Designing an antibody Fv against the PhiH1 repressor-like protein

The starting design is an antibody Fv modelled against a target sequence from the PhiH1 repressor-like protein. All structures and binding effects here are computed, and only experiments could confirm them.

Target: MRKPGDWMQNPTDERILEVLNTGLELGPSTIARNIDRHRTGVSRRLSVLTDYGLAKQVDDGYYAITDLGEQYLEGELDASELDESANGH

Starting design: VH: EVQLVESGGGLVQPGGSLRLSCAASGFTISDYEMHWVRQAPGKGLEWVGWIYAKVNKKDYADSVKGRFTISADTSKNTAYLQMNSLRAEDTAVYYCARSHRGFDYWGQGTLVTVSS VL: DIQMTQSPSSLSASVGDRVTITCRASQDVKKFFAWYQQKPGKAPKLLIYSASTLQSGVPSRFSGSGSGTDFTLTISSLQPEDFATYYCQQHKKRLPTFGQGTKVEIK

The two are predicted to dock like this:
Amino acid sequence: MRKPGDWMQNPTDERILEVLNTGLELGPSTIARNIDRHRTGVSRRLSVLTDYGLAKQVDDGYYAITDLGEQYLEGELDASELDESANGH
Amino acid sequence: EVQLVESGGGLVQPGGSLRLSCAASGFTISDYEMHWVRQAPGKGLEWVGWIYAKVNKKDYADSVKGRFTISADTSKNTAYLQMNSLRAEDTAVYYCARSHRGFDYWGQGTLVTVSS
Amino acid sequence: DIQMTQSPSSLSASVGDRVTITCRASQDVKKFFAWYQQKPGKAPKLLIYSASTLQSGVPSRFSGSGSGTDFTLTISSLQPEDFATYYCQQHKKRLPTFGQGTKVEIK
């Protein structure tokens, strides 16, 4: 059972991660087409997913799922325990 | 093009401390889980711990918890393993590795010998 | 912790032989599973990820199968450069564990 954080906007965030979980590196436009959402909204959610470490930017304009994102989709990660780009300290 | 280079290994007495470095090039370490794995002479691979610097998450094997600390300096693109209260059983070659659907890149390893 | 048990611990084989190594997880690890090769004095090298996907640059004589708890690495025709120690690994719980290793020696 997946454990989303309050910072997530589901189902959109999970659908983005599910498309990226195919192993492809994709841009916002391609993701948006495949989940039937607006590109601008998907681009904003990709930025948030990247800040929380569930996605990563691999080139300018292209994204991939992270190991953490795969763990989330499988119910092995509690996303409420994540902080956005905190840079530890 | 992706490279990981460990350094900082050496001979240390039991109870001593040592800091290992893992310098990365060809990618940004904060975008990946960075793992430490050790291998005692003639033995198998033992996972030590990991850090995901982007979200400040880290964890350790029970055998080293409380004695070892993993950190990263993103401005130097370098991960660190601070080892305190070293014991003879910590003697091993220490590798750092990047995780992307498996540990796809490893450094060459640095030897730590804990001996009196 | 998830225990990973490899079989056999070692084997001797000739060039051209088909070699099979198995790995059993104490819990369902789904496809969060990898195989590595390690030669003496070298770092491990990723062979197979996600249980059955061949890492780029790895020869096609290597293959992986299985899911859940039972996994197999197969070398279809052993080559001189394949004499090494092989490790399985699970990474489902963010606390990776390795099998104890299988040493493949030349006969």

Numbering runs sequentially along each chain. The Fv sits on an acidic helical stretch of the target, from D67 to E74, and on the residues around it. Heavy-chain S99 and R101 hydrogen-bond to target D67, while heavy-chain Y32 and H100 rest against target K56. Light-chain K30 and K92 form salt bridges with target E74 and E76, respectively. Each trial edits the incumbent, the best design so far.

What happens with heavy-chain S99G plus light-chain F32Y and K93R? Computed binding goes down sharply. Heavy-chain S99 had hydrogen-bonded to target D67, light-chain F32 lay against target E70 and E74, and light-chain K93 only grazed the target. Glycine removes the serine hydroxyl, which may matter, but the variant has no reliable pose to inspect.

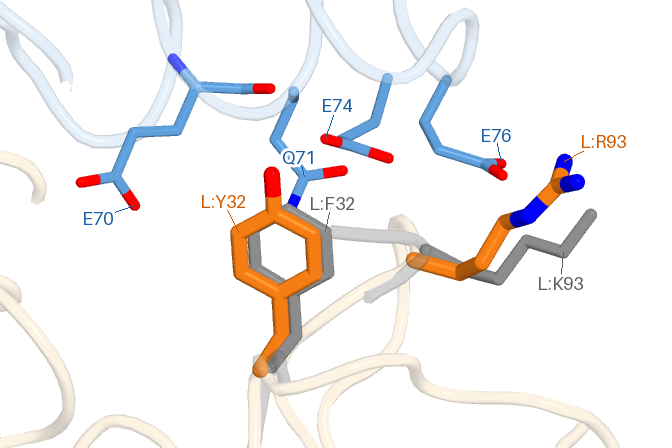
Light-chain F32Y and K93R are laid onto the earlier pose near target E70, Q71, E74 and E76, with old side chains gray, new ones orange and target residues blue. In every panel, a dashed line is a polar contact in that particular model; the text goes by what most predictions agree on, which may be fewer bonds.

How does heavy-chain N56S fare with light-chain K30R and K92M? Predicted affinity is much lower. Heavy-chain N56 had no stable contact, but both lysines formed salt bridges. Arginine keeps the charge, whereas methionine cannot pair with target E76. That loss is a plausible cause, though the variant's placement is too uncertain to tell.

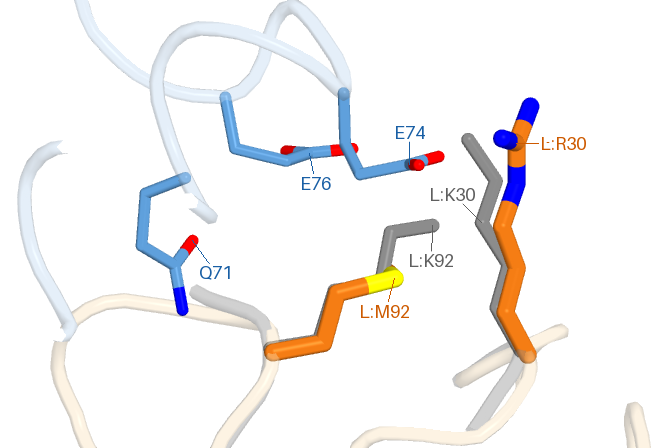
Light-chain K30R and K92M are laid onto the earlier pose near target Q71, E74 and E76.

What do light-chain F32R and R94I do together? They are expected to reduce affinity greatly. The phenylalanine covered target E70 and E74, and the arginine lay along target L68, Q71 and L77. A flexible cation and a short, branched side chain may fit these surfaces poorly, but no dependable pose emerges.

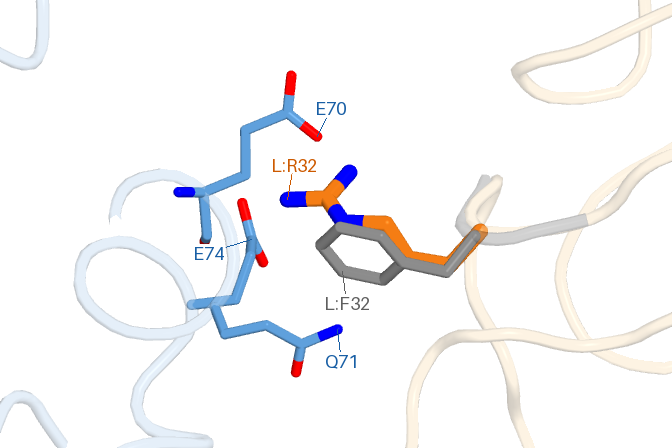
Light-chain F32R is laid onto the earlier pose near target E70, Q71 and E74.

What comes of heavy-chain K54R with light-chain K92Y? The pair is predicted to destabilize the complex severely, and the starting design remains the incumbent. Heavy-chain K54 had a backbone hydrogen bond with target A86, and light-chain K92 paired with target E76. Removing the charge at light-chain 92 is again a suspect, although the new contacts cannot be modelled with confidence.

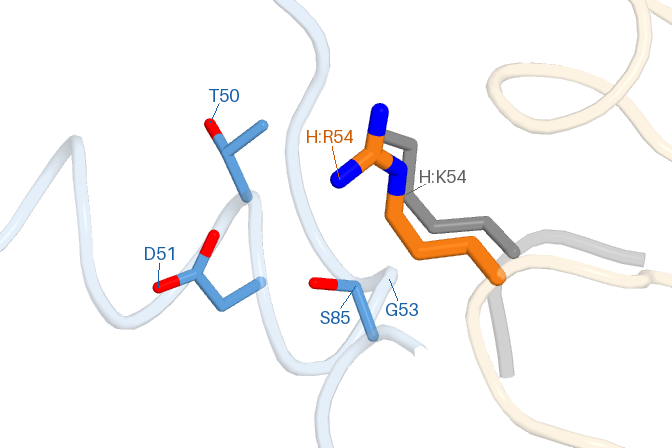
Heavy-chain K54R is shown with target T50, D51, G53 and S85.

What does light-chain H91R do alone? Computed binding goes up, and this variant becomes the incumbent. Like the histidine, the arginine hydrogen-bonds through its backbone to target Q71, but it also forms a salt bridge with target D67. Its longer reach and steady positive charge probably explain the gain.

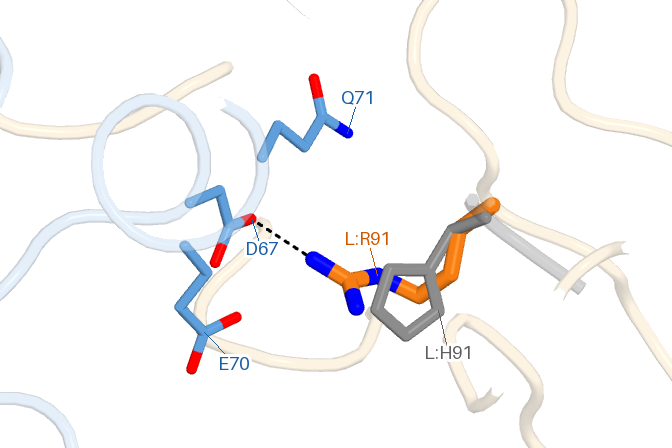
Light-chain H91R is shown with target D67, E70 and Q71.

How do heavy-chain E33D and K57F combine with light-chain P96W? They are expected to enhance affinity, and all are carried forward. Heavy-chain D33 still sits near the like charge of target D67, but now touches that residue and hydrogen-bonds to its backbone. Heavy-chain F57 covers target L68 and L77, where lysine made little contact, and light-chain W96 meets target D67 and Q71, where proline had no stable partner.

The pose shifts as well. Heavy-chain H35 and W50 engage target D67, while heavy-chain R101 lets go of target D67 and E70. The added aromatic packing may help, but no edit can be credited separately.

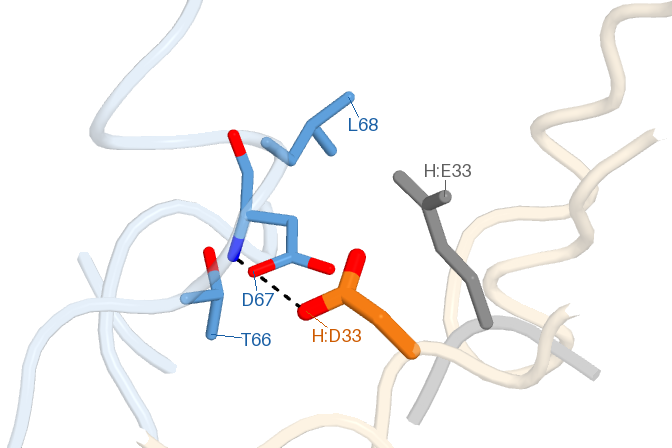
Heavy-chain E33D is shown with target T66, D67 and L68.

What follows from heavy-chain D33T and K54R? Predicted affinity is lower. Threonine removes the like charge and hydrogen-bonds to target D67, but the aspartate's bond to that residue's backbone is gone, as are the contacts heavy-chain H35 and W50 made with it. Heavy-chain R54 only brushes target S85 and A86, which lysine had held. Either edit could be responsible.

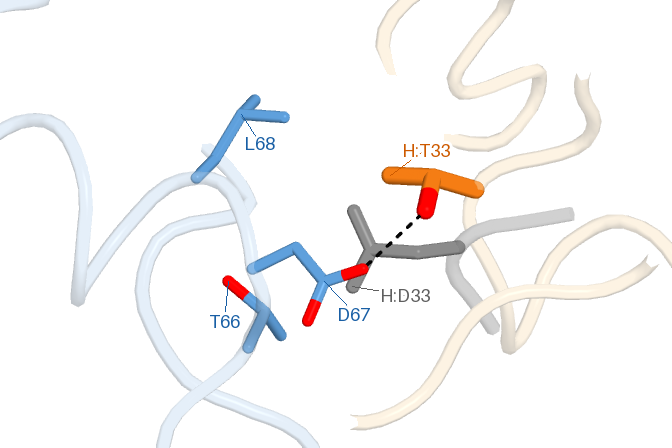
Heavy-chain D33T is shown with target T66, D67 and L68.

Where do heavy-chain H35N and W50M lead? Computed binding stays about level, and the incumbent is kept. The histidine bonded to target D67 and the tryptophan covered target D67, L68 and Q71, while neither smaller replacement holds a contact. The pose shifts, with heavy-chain K54 bonding to the backbone of target T50 and heavy-chain V55 engaging target L82 and D83, which may offset the losses.

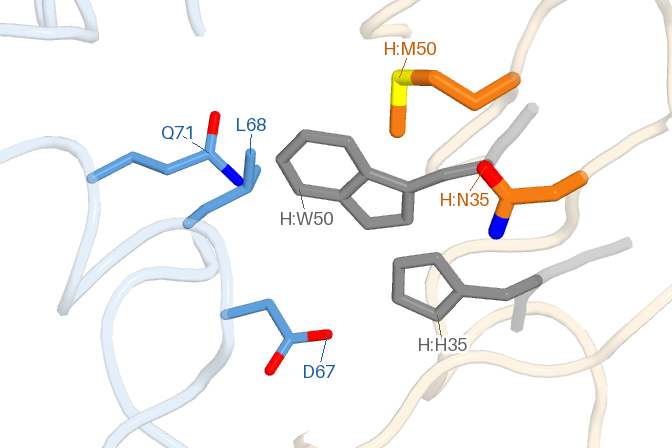
Heavy-chain W50M and H35N are shown with target D67, L68 and Q71.

What is the effect of heavy-chain S30N with light-chain K92R? Predicted affinity is higher, so both edits join the incumbent. Heavy-chain 30 has no lasting contact before or after. Light-chain R92 keeps the lysine's backbone bond to target Q71 and its salt bridge, which in this pose is with target E74. Arginine's broad charged group may suit that glutamate, but the unchanged contacts do not explain the gain.

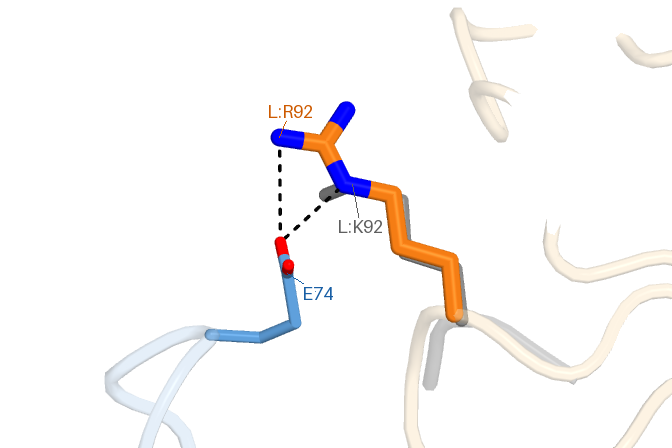
Light-chain K92R is shown with target E74.

What about heavy-chain Y52F with light-chain K31H? These edits are predicted to stabilize the complex and are carried forward. Heavy-chain F52 lies against target G53, T66 and L68 as the tyrosine did, and heavy-chain V55 gains contact with target L82. Light-chain 31 only skims target N21 in either form. The tyrosine had already lost its hydrogen bond to target G53 when heavy-chain E33D and its companion edits came in, so its hydroxyl may have been dispensable, though neither edit is tested alone.

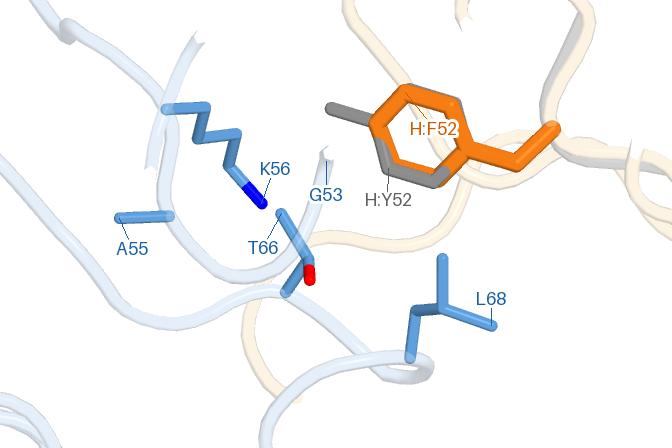
Heavy-chain Y52F is shown with target G53, A55, K56, T66 and L68.

How does the design respond to heavy-chain Y32N, D33H and V55S? Computed binding goes down steeply. Heavy-chain N32 hydrogen-bonds to target K56 in place of the ring's packing, and heavy-chain S55 gives up target L82. Heavy-chain H33 abandons the aspartate's bonds to the backbone of target D67 and L68 and settles against target G53, T66 and L68. It may crowd out heavy-chain F52, which loses target T66 and L68.

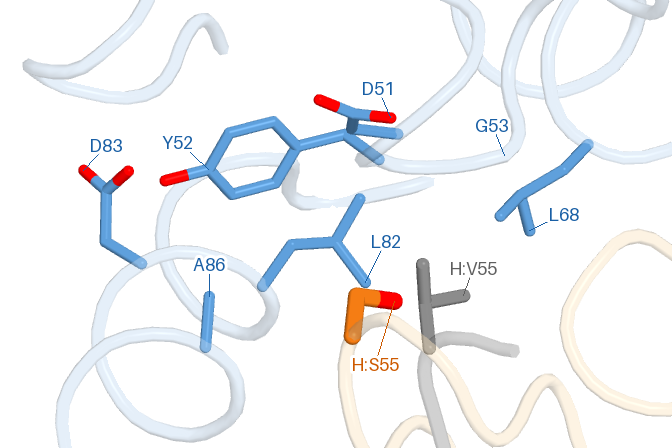
Heavy-chain V55S is shown with target D51, Y52, G53, L68, L82, D83 and A86.

What results from heavy-chain S99G with light-chain K30R? A large reduction in affinity is expected. The arginine preserves the salt bridge with target E74, but glycine cannot replace the serine's hydrogen bond to target D67. Heavy-chain D33 and H35 lose their bonds to that residue too. This suggests that the serine supports a local network, although the arginine cannot be ruled out.

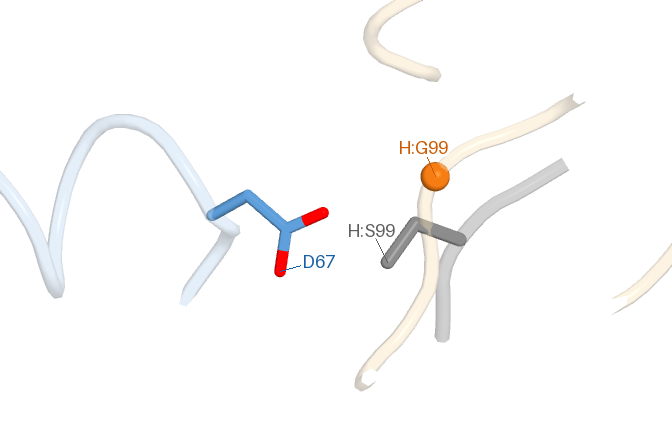
Heavy-chain S99G is shown with target D67.

What does heavy-chain D33V do by itself? Predicted affinity is far lower, and no trustworthy pose remains. Valine's side chain cannot hydrogen-bond to the backbone of target D67 and L68. Those bonds, or the aspartate's shape, seem to outweigh any repulsion from target D67.

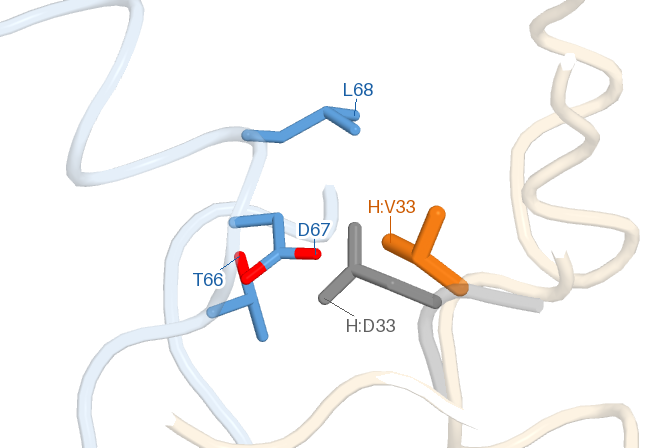
Heavy-chain D33V is shown with target T66, D67 and L68.

How do heavy-chain D33G and F52T fare? They are predicted to destabilize the complex greatly. Glycine keeps none of the aspartate's contacts, and threonine only grazes target L68, where the ring had covered target G53, T66 and L68. Heavy-chain H35 also releases target D67. Shrinking both side chains probably leaves this central patch poorly filled.

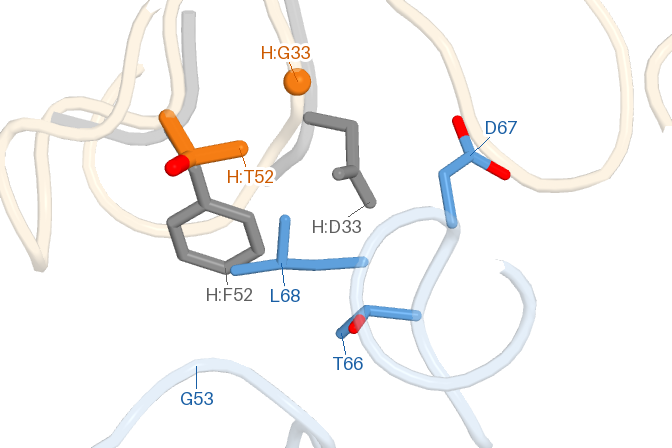
Heavy-chain D33G and F52T are shown with target G53, T66, D67 and L68.

What happens with light-chain R91S alone? Computed binding goes down. Serine makes a backbone hydrogen bond to target Q71, as the original histidine did, but the salt bridge with target D67 disappears. Both comparisons at this position point to that charge pair as arginine's advantage.

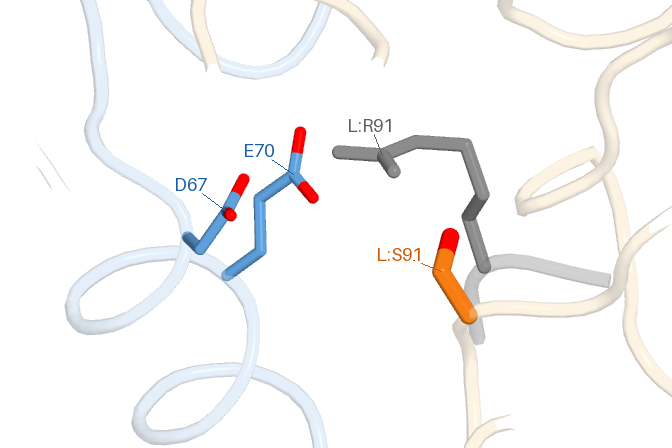
Light-chain R91S is shown with target D67 and E70.

What do heavy-chain K54Y and F57W bring? Predicted affinity is much lower. The tyrosine retains the lysine's contacts with target T50 and D51 and adds target G53 and S85. The tryptophan keeps target L68, L77 and L82 and adds target E81. However, heavy-chain D33 loses its bond to the backbone of target L68, and heavy-chain V55 leaves target L82. Extra bulk or the lost positive charge may be the cause, but the contacts do not clearly account for so large a drop.

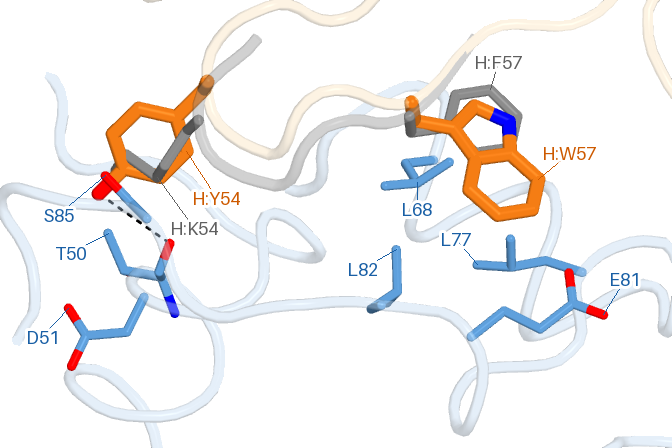
Heavy-chain K54Y and F57W are shown with target T50, D51, L68, L77, E81, L82 and S85.

The best design overall carries heavy-chain S30N, E33D, Y52F and K57F with light-chain K31H, H91R, K92R and P96W. Its predicted affinity is far higher than that of the starting design, and its interface is modelled with confidence.

Final design: VH: EVQLVESGGGLVQPGGSLRLSCAASGFTINDYDMHWVRQAPGKGLEWVGWIFAKVNFKDYADSVKGRFTISADTSKNTAYLQMNSLRAEDTAVYYCARSHRGFDYWGQGTLVTVSS VL: DIQMTQSPSSLSASVGDRVTITCRASQDVKHFFAWYQQKPGKAPKLLIYSASTLQSGVPSRFSGSGSGTDFTLTISSLQPEDFATYYCQQRRKRLWTFGQGTKVEIK

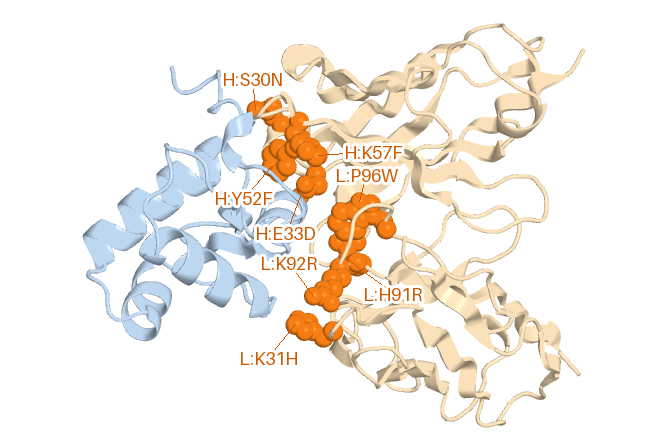
The whole final complex is shown with the target pale blue, the binder pale orange and the side chains that differ from the start as orange spheres.

The predictions favor a binder built around target D67 and L68. The firmest evidence, from single edits, supports arginine at light-chain 91 for a salt bridge with target D67, and aspartate over valine at heavy-chain 33 for bonding to the target backbone. Combined edits suggest keeping serine at heavy-chain 99, phenylalanine at heavy-chain 52 and 57 over target L68 and its neighbors, and tryptophan at light-chain 96 against target D67 and Q71. Positive side chains at light-chain 30, 92 and 93 complement target E74 and E76, while heavy-chain H35 and W50 appear replaceable as a pair.

The predictions argue against removing heavy-chain D33 merely because it lies near another acid. With less certainty, they also disfavor glycine at heavy-chain 99, a small residue at heavy-chain 52, a neutral one at light-chain 92, and larger side chains at heavy-chain 54 and 57.